# Fitting a nanobody to a bacterial DUF4258 domain-containing protein

The binder, a nanobody, covers a patch of β-strands on a bacterial DUF4258 domain-containing protein, together with an acidic loop, one side of a helix and the arginine-bearing end of the chain.

Target sequence: MTINDIQSKIKSKQYSFSDHAVKRMIKRAIYRHEVEDAINQGEIIEEYPDDKYSPSCLIYGKTSKGRDLHVQVSVPPTTVIITAYEPDPKEWLNCKIRR

Starting binder: EVQLVESGGGLVQPGGSLRLSCAASGFTFSKYNMYWVRQAPGKGLEWVATIRSIDGSTYYVDSVKGRFTISRDNAKKSLYLQMNSLRAEDTAVYYCARRDPPYDGGGGGDLDFAYRGQGTLVTVSS

Here is the predicted structure of the unmutated complex.
Amino acid sequence: MTINDIQSKIKSKQYSFSDHAVKRMIKRAIYRHEVEDAINQGEIIEEYPDDKYSPSCLIYGKTSKGRDLHVQVSVPPTTVIITAYEPDPKEWLNCKIRR
Amino acid sequence: EVQLVESGGGLVQPGGSLRLSCAASGFTFSKYNMYWVRQAPGKGLEWVATIRSIDGSTYYVDSVKGRFTISRDNAKKSLYLQMNSLRAEDTAVYYCARRDPPYDGGGGGDLDFAYRGQGTLVTVSS
């Protein structure tokens, strides 16, 4: 699965937010449009095809105002936003590489 | 069951070289970013190097840049670390690692995750 496949689902509104993602976004003051911006300008930085619940990936991108976000997204048959957060630079090199 | 088995450690003089290997099984190795991490005596885990699955790009902690090279062979499900110009401060147990998704959104980077091997000891001493 490619970043373009995920971006297509975002642009056509064929995706949803998990309850977990909504709760985390509220606590972190992350809005839907910021998640969409980050995905639309983003890249896949990690993949988790063997996740026992659902295959997923981690996307890094910036919002239009320059906020760095990580967004975890499930992969087909449905596209679900699993979580979103700002990467901590103490734990991530250039927002892309776990230390 | 995920398994990672490191090998190739040993005793080496400063300026010497070693090549570490990691045999992986139980997961889709070619799809995961892979990591070398190390733990010096009495210290916490330190990230050493990453190789991305997507494009094969590599990243290193500053203290090893130019001396260490991470590589992978997806057909053999193996990860490698070529270590040159070794220094006393490189003495550590070296671990091959894979990570889980950061489900709770608490930024990743927890080096204590269960997906690492038993490690291989590298001692750099005169």
């Amino acid at each position: 699965m490619t970043i373009n496949d995920i971006q297509s689902k975002i642009k056509s509104k064929q995706y949803s937010f998990s309850d977990h993602a909504v709760k985390r976004m509220i606590k972190r003051a992350i809005y839907r449009h910021e998640v969409e911006d980050a995905i639309n300008q983003g890249e896949i930085i990690e993949e988790y095809p063997d996740d026992k619940y659902s295959p997923s990936c981690l996307i890094y991108g910036k919002t239009s105002k320059g906020r760095d976000l990580h967004v975890q997204v499930s992969v087909p048959p449905t596209t679900v936003i699993i979580t979103a957060y700002e990467p901590d630079p103490k734990e991530w090199l250039n927002c892309k590489i776990r230390r | 069951e995920v398994q990672l088995v490191e090998s190739g450690g040993g005793l080496v003089q400063p300026g010497g070289s070693l090549r570490l290997s990691c045999a992986a099984s139980g997961f889709t190795f070619s799809k995961y970013n892979m990591y070398w991490v190390r733990q010096a005596p009495g210290k916490g885990l330190e990230w050493v190097a990453t190789i991305r699955s997507i494009d094969g790009s590599t990243y290193y902690v500053d203290s090893v840049k130019g001396r260490f090279t991470i590589s992978r062979d997806n057909a053999k499900k193996s990860l490698y670390l070529q270590m040159n110009s070794l220094r006393a401060e490189d003495t550590a147990v070296y671990y091959c690692a894979r990570r889980d998704p950061p489900y709770d959104g608490g930024g990743g980077g927890d080096l204590d995750f269960a997906y690492r091997g038993q490690g291989t000891l590298v001692t750099v001493s005169s």

All structures and binding outcomes here come from computed models of the complex, and none is measured. Numbering runs sequentially along each chain, with no antibody scheme. Residues belong to the binder unless marked as the target's.

At the start, CDR1 lies against target Y48, P49 and D50, and CDR2 covers target I44, I45 and I97. CDR3 reaches from target R98 across the strands to the helix carrying target H20, R24 and R28.

## Round 1: Y35K and Y59M

Y35 hydrogen-bonds to target E46, and Y59 in CDR2 rests on target I97. Swapping in Y35K and Y59M is predicted to leave a weaker binder, so the starting design stays.

M59 spreads across target L93, I97 and R99, while K35 lies against target R99 and does not pair with target E46. Trading a hydrogen bond for a lysine beside an arginine may be the cost, though the two replacements are not tested separately.

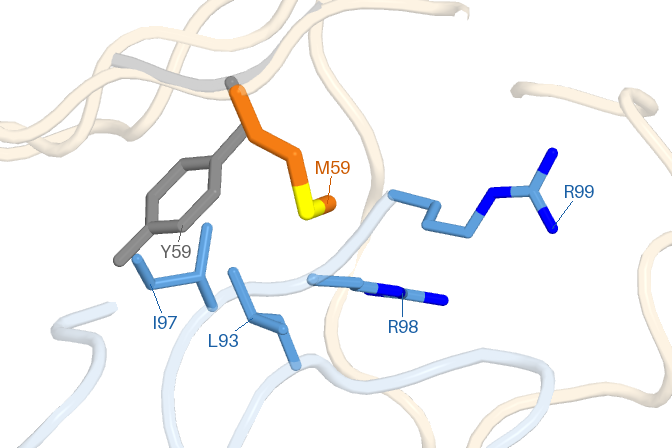
Y59M beside target L93, I97, R98 and R99, with the old binder laid onto the new pose, the old side chain gray, the new one orange and target residues blue. Each close-up shows one of several predicted models, with close polar atoms joined by dashes; only those that persist from model to model count as bonds in the text.

## Round 2: P101G and D104Y

In CDR3, P101 sits against target Y48, while D104 forms a salt bridge with target R24 and a backbone hydrogen bond to target R28. In our computational screen, the pair is predicted to strengthen binding, and it is carried forward.

Y104 gives up the helix contacts for the acidic loop, hydrogen-bonding to target D51 and leaning on target Y53. G101 makes little contact, but the backbone of Y103 now bonds to target Q72. Glycine may let CDR3 settle differently, and removing a negative charge near the acidic loop may also help.

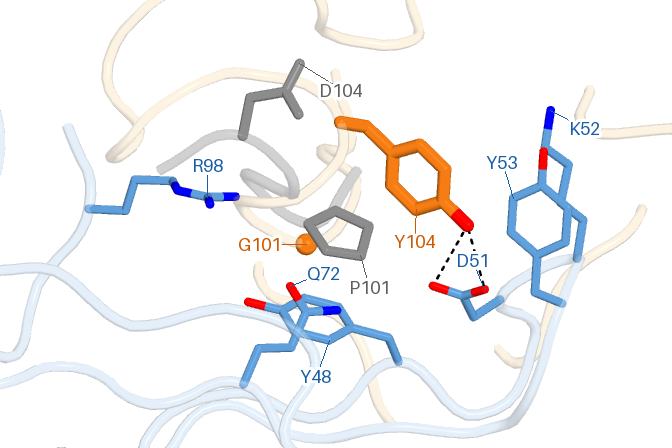
D104Y and P101G among target Y48, D51, Y53 and Q72, with the old binder laid onto the new pose.

## Round 3: K31R and D110G

K31 in CDR1 pairs with target E47 and touches target P49; D110 in CDR3 has no lasting contact. Benchmarked against the best design so far, this variant ranks higher for predicted binding and takes its place.

R31 keeps the lysine's contacts, and the backbone of G110 hydrogen-bonds to target E91. Removing the aspartate plausibly lets the loop approach that glutamate, although the arginine may contribute too.

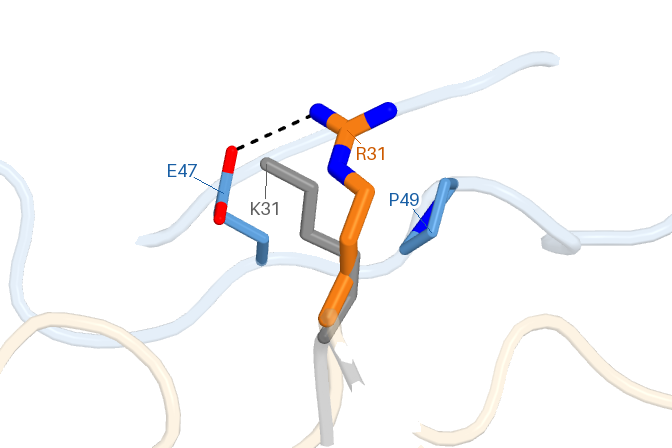
K31R beside target E47 and P49.

## Round 4: G105Q and G107S

In CDR3, G105 has no stable partner and G107 only grazes target Y85. The model's output for these replacements is essentially unaltered binding, and they are not kept.

Q105 brushes target R98 and S107 brushes target R24. This stretch seems to have room for polar side chains, which here find nothing firm to hold.

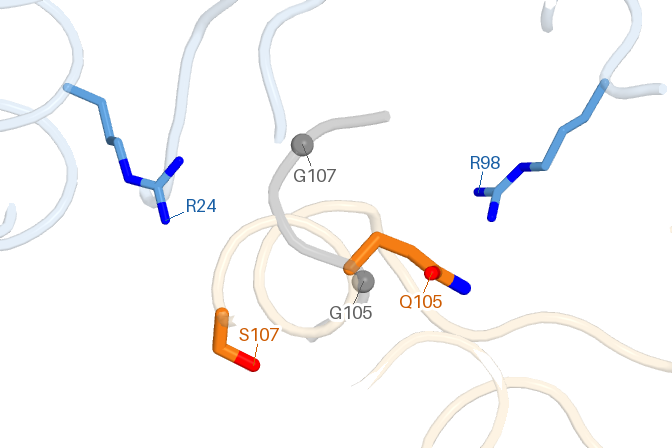
G107S and G105Q near target R24 and R98, with the old binder laid onto the new pose.

## Round 5: D100L and Y103W

D100 bonds through its backbone to target R98. Y103 lies against target H20 and I82, with its backbone bonded to target Q72. Swapping in D100L and Y103W is expected to give a weaker binder, and both are dropped.

The new residues keep the same contacts, so the contacts do not explain the loss.

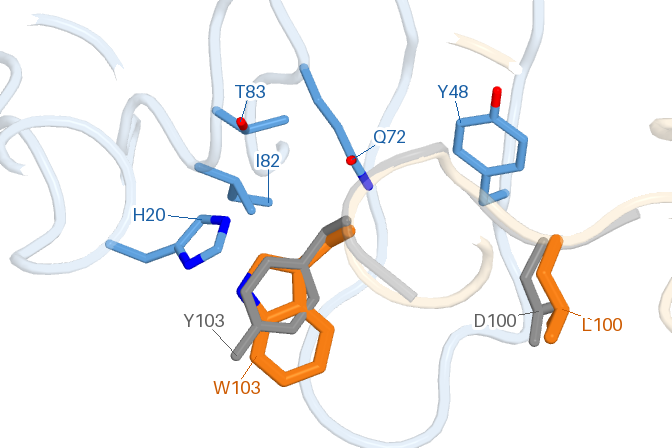
Y103W and D100L with target H20, Y48, Q72 and I82.

## Round 6: I54V and Y59R

In CDR2, I54 nestles against target I44 and I45, and Y59 covers target I97. In our screen, the pair is predicted to weaken binding greatly and is discarded.

The shorter V54 scarcely reaches target I45. R59 stays on target I97 and bonds to the backbone of target R98, but T50 loses its own bond there, and Y35 loses target E46. Reduced hydrophobic packing and disturbed neighbors could both contribute.

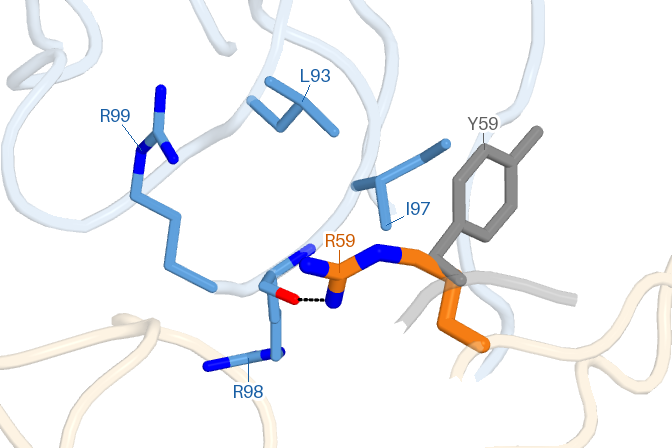
Y59R beside target L93, I97, R98 and R99.

## Round 7: R52Y, Y103M and G109Y

R52 in CDR2 lies along target I97, Y103 meets target H20 and I82, and G109 skims target E91, W92 and R98. Against the best design so far, the variant ranks lower for predicted binding and is set aside.

Y52 adds contact with target I45 and a bond to the backbone of target K96. M103 preserves the tyrosine's contacts, and Y109 reaches target Y85. Nothing here accounts for the decline, a reminder that added contacts need not improve a design.

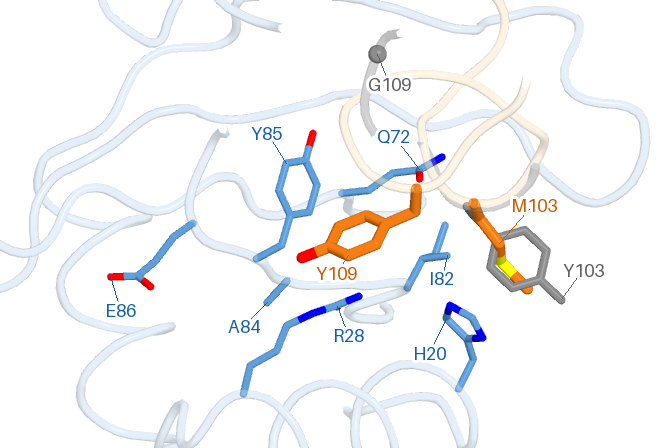
Y103M and G109Y among target H20, Q72, I82 and Y85.

## Round 8: F27L and T50S

F27 in CDR1 is in only faint contact with target D50. T50 in CDR2 touches target I97 and bonds to the backbone of target R98. The model returns impaired binding, so neither replacement stays.

S50 keeps the hydrogen bond but loses the packing, which suggests that threonine's methyl group is useful. L27 remains at the margin, though it could change how CDR1 is supported.

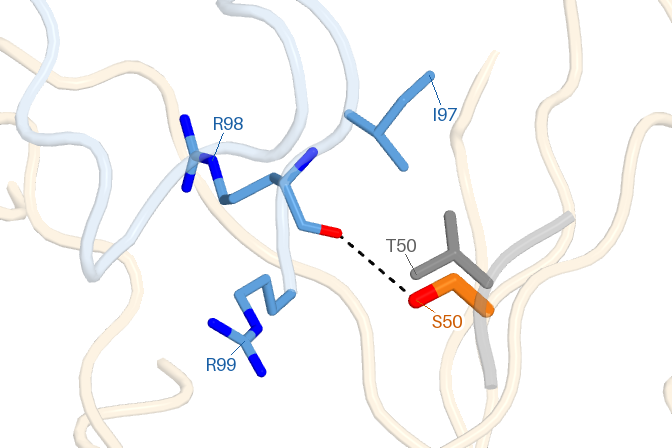
T50S beside target I97, R98 and R99.

## Round 9: R31N and T50M

R31 forms a salt bridge with target E47, and T50 engages target I97 and R98. Swapping in R31N and T50M is predicted to leave a far weaker binder, and the pair is rejected.

Neutral N31 still touches target P49 but cannot make the salt bridge. M50, lacking a hydroxyl, loses the bond to target R98, and Y35 lets go of target E46. These polar losses together probably explain the large drop.

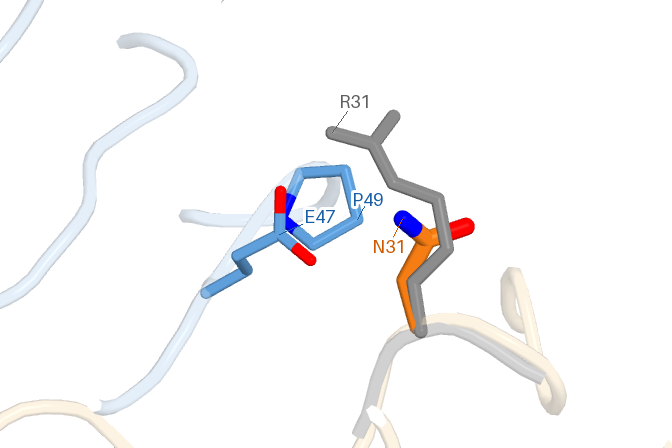
R31N beside target E47 and P49.

## Round 10: S53G and D100T

S53 in CDR2 grazes target E47, and the backbone of D100 bonds to target R98. Our screen predicts weaker binding, so the best design so far stands.

G53 makes no lasting contact, T100 keeps the backbone bond, and Y104 loses its hydrogen bond to target D51. As in round 5, the aspartate is gone; it may help shape CDR3 or offset the charge of target R98, but neither round isolates it.

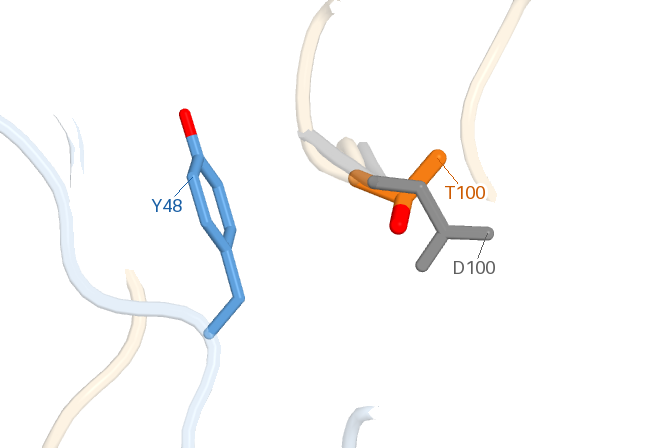
D100T near target Y48.

## Round 11: Y104N and G107L

Y104 rests on target D51 and hydrogen-bonds to it, while G107 skims target Y85. Benchmarked against the best design so far, the variant ranks about equally for predicted binding and is not adopted.

N104 only brushes target D51 and Y53, and L107 finds no partner. Unless the replacements offset each other, the tyrosine's contacts are dispensable. The gain in round 2 may therefore owe more to G101 or to removing D104.

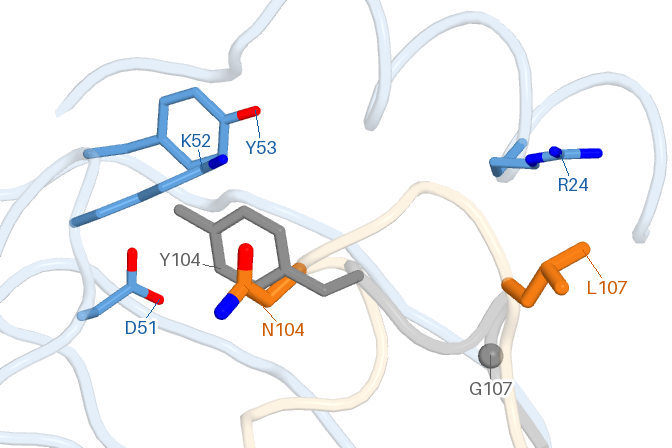
Y104N and G107L with target R24, D51, K52 and Y53.

## Round 12: R31P and G101A

R31 pairs with target E47, and G101 lies lightly against target Y48, Q72 and R98. The model's output is severely impaired binding, and both replacements are dropped.

P31 touches target E47 and P49 without a salt bridge, echoing round 9, and proline may also strain CDR1. A101 regains packing against target Y48, but perhaps restricts a backbone shape that glycine allows.

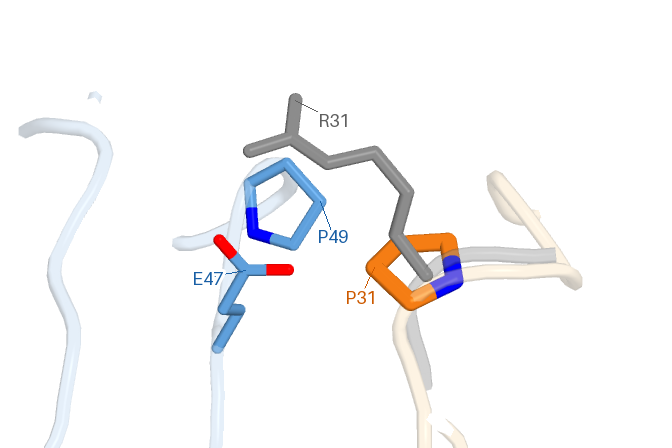
R31P beside target E47 and P49.

## Round 13: I54Y, Y103S and Y104W

I54 covers target I44 and I45, Y103 covers target H20 and I82, and Y104 holds target D51. Swapping in all three replacements is expected to give a weaker binder, so none is kept.

Y54 loses steady contact with the target. S103 adds a side-chain bond to target Q72 but gives up the ring's packing, while W104 retains target D51 and touches target Y53. Lost packing at positions 54 and 103 is the likeliest cause.

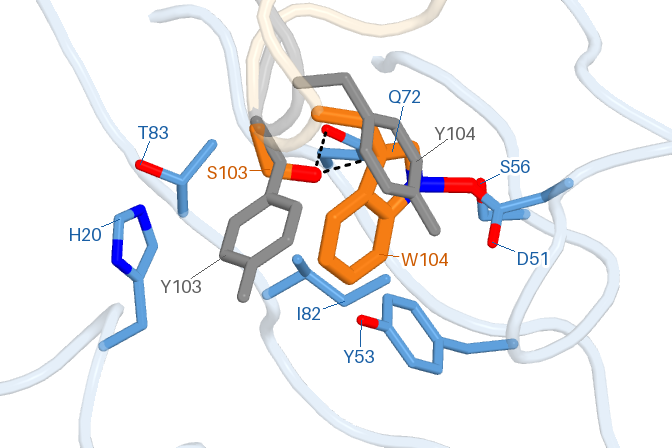
Y103S and Y104W among target H20, D51, Y53, Q72 and I82.

## Round 14: Y32H, D100R and P102G

Y32 lies across target Y48, P49 and D50, D100 bonds through its backbone to target R98, and P102 fits among target Y48, L58 and Y85. In our screen, the combination is predicted to weaken binding sharply and is discarded.

The model cannot place this binder reliably, so its contacts are unknown. Smaller side chains around target Y48 and a new positive charge near target R98 are possible causes.

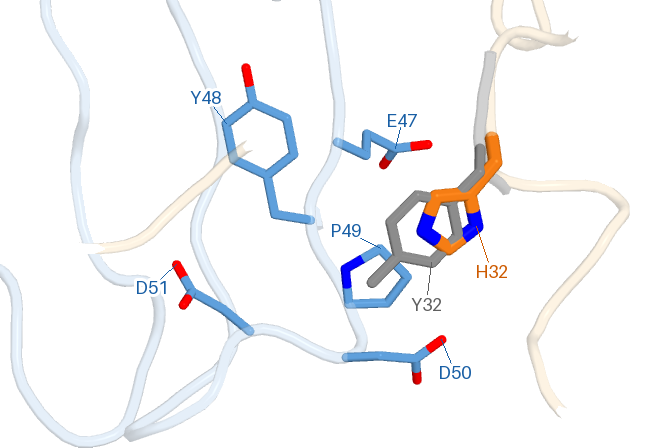
Y32H with target E47, Y48, P49, D50 and D51.

## Round 15: R31K, N33D and Y104D

R31 pairs with target E47, N33 sits loosely by target I45 and E46, and Y104 bonds to target D51. Compared with the best design so far, the variant ranks lower for predicted binding and is set aside.

K31 preserves the salt bridge, and D104 returns to target R24. D33 puts a negative charge beside target E46, which loses its bond to Y35. That repulsion is a plausible penalty, though the other replacements also undo parts of rounds 2 and 3.

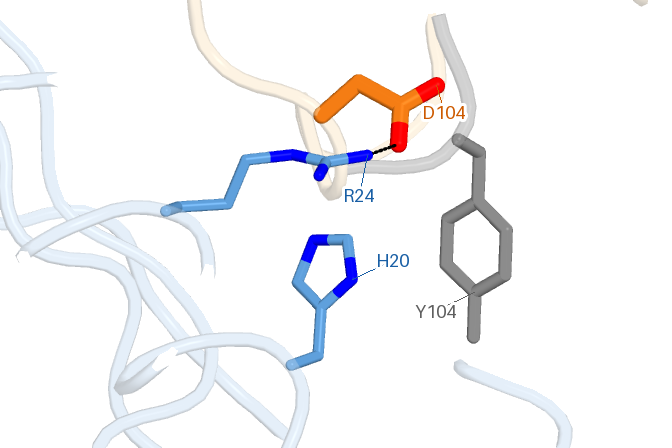
Y104D near target H20 and R24, with the old binder laid onto the new pose.

## Round 16: G106N, G107S and F113Y

In CDR3, G106 grazes target R24, G107 grazes target Y85, and F113 has no stable target contact. The model returns improved binding, and all three replacements are kept.

Y113 lies against target R99 and hydrogen-bonds to its backbone, presumably through the added hydroxyl. S107 bonds to target R28, while N106 has no steady partner. Since the pair containing G107S changes little in round 4, Y113 is an appealing explanation, but the serine makes a bond here that it lacks there.

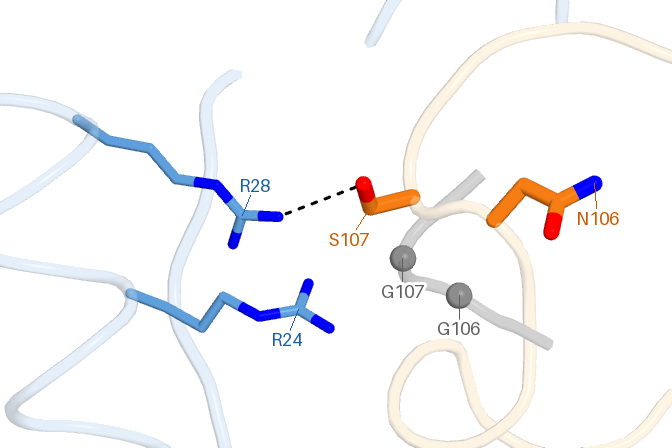
G107S and G106N beside target R24 and R28.

## The resulting design: K31R, P101G, D104Y, G106N, G107S, D110G and F113Y

The best design overall combines rounds 2, 3 and 16. It ranks far above the start for predicted binding, and its interface is modelled with confidence.

Final binder: EVQLVESGGGLVQPGGSLRLSCAASGFTFSRYNMYWVRQAPGKGLEWVATIRSIDGSTYYVDSVKGRFTISRDNAKKSLYLQMNSLRAEDTAVYYCARRDGPYYGNSGGGLDYAYRGQGTLVTVSS

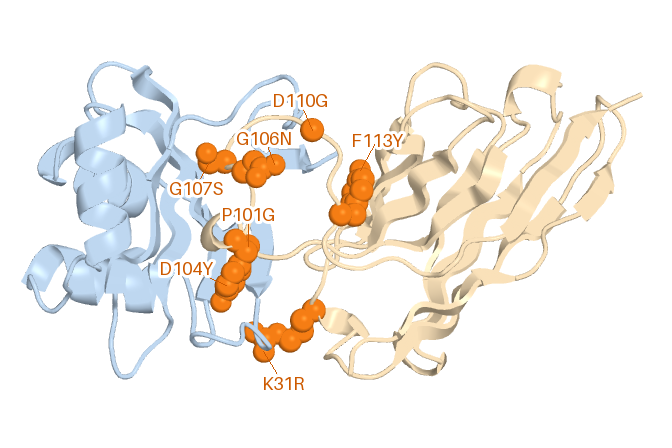
The whole final complex, with the target pale blue, the binder pale orange and side chains that differ from the start as orange spheres.

## What this target wants from a binder

Every round changes several residues, so preferences at single positions are inferences. In CDR1, the predictions favor a positive side chain at 31 for target E47, tyrosine at 32 over target Y48 to D50, and a neutral hydrogen-bond donor for target E46. Y35 fills that last role at the start, and N33 in the final design.

In CDR2, they favor a close hydrophobic fit: isoleucine at 54 against target I44 and I45, and R52 and Y59 over target I97. Threonine suits position 50, where it bonds to the backbone of target R98.

In CDR3, they favor D100, a flexible G101, proline at 102 among target Y48, L58 and Y85, and tyrosine at 103 against target H20 and I82. Uncharged residues suit 104 and 110, and hydroxyls at 107 and 113 can reach target R28 and R99, respectively. Positions 104 to 107 appear the most tolerant of neutral replacements.

The predictions argue against removing the charge at 31, placing an acid at 33 or a lysine at 35, resizing 50 or 54, and stripping the packing from 32, 102 or 103. They favor keeping this central interface intact while adding hydrogen bonds from the later part of CDR3.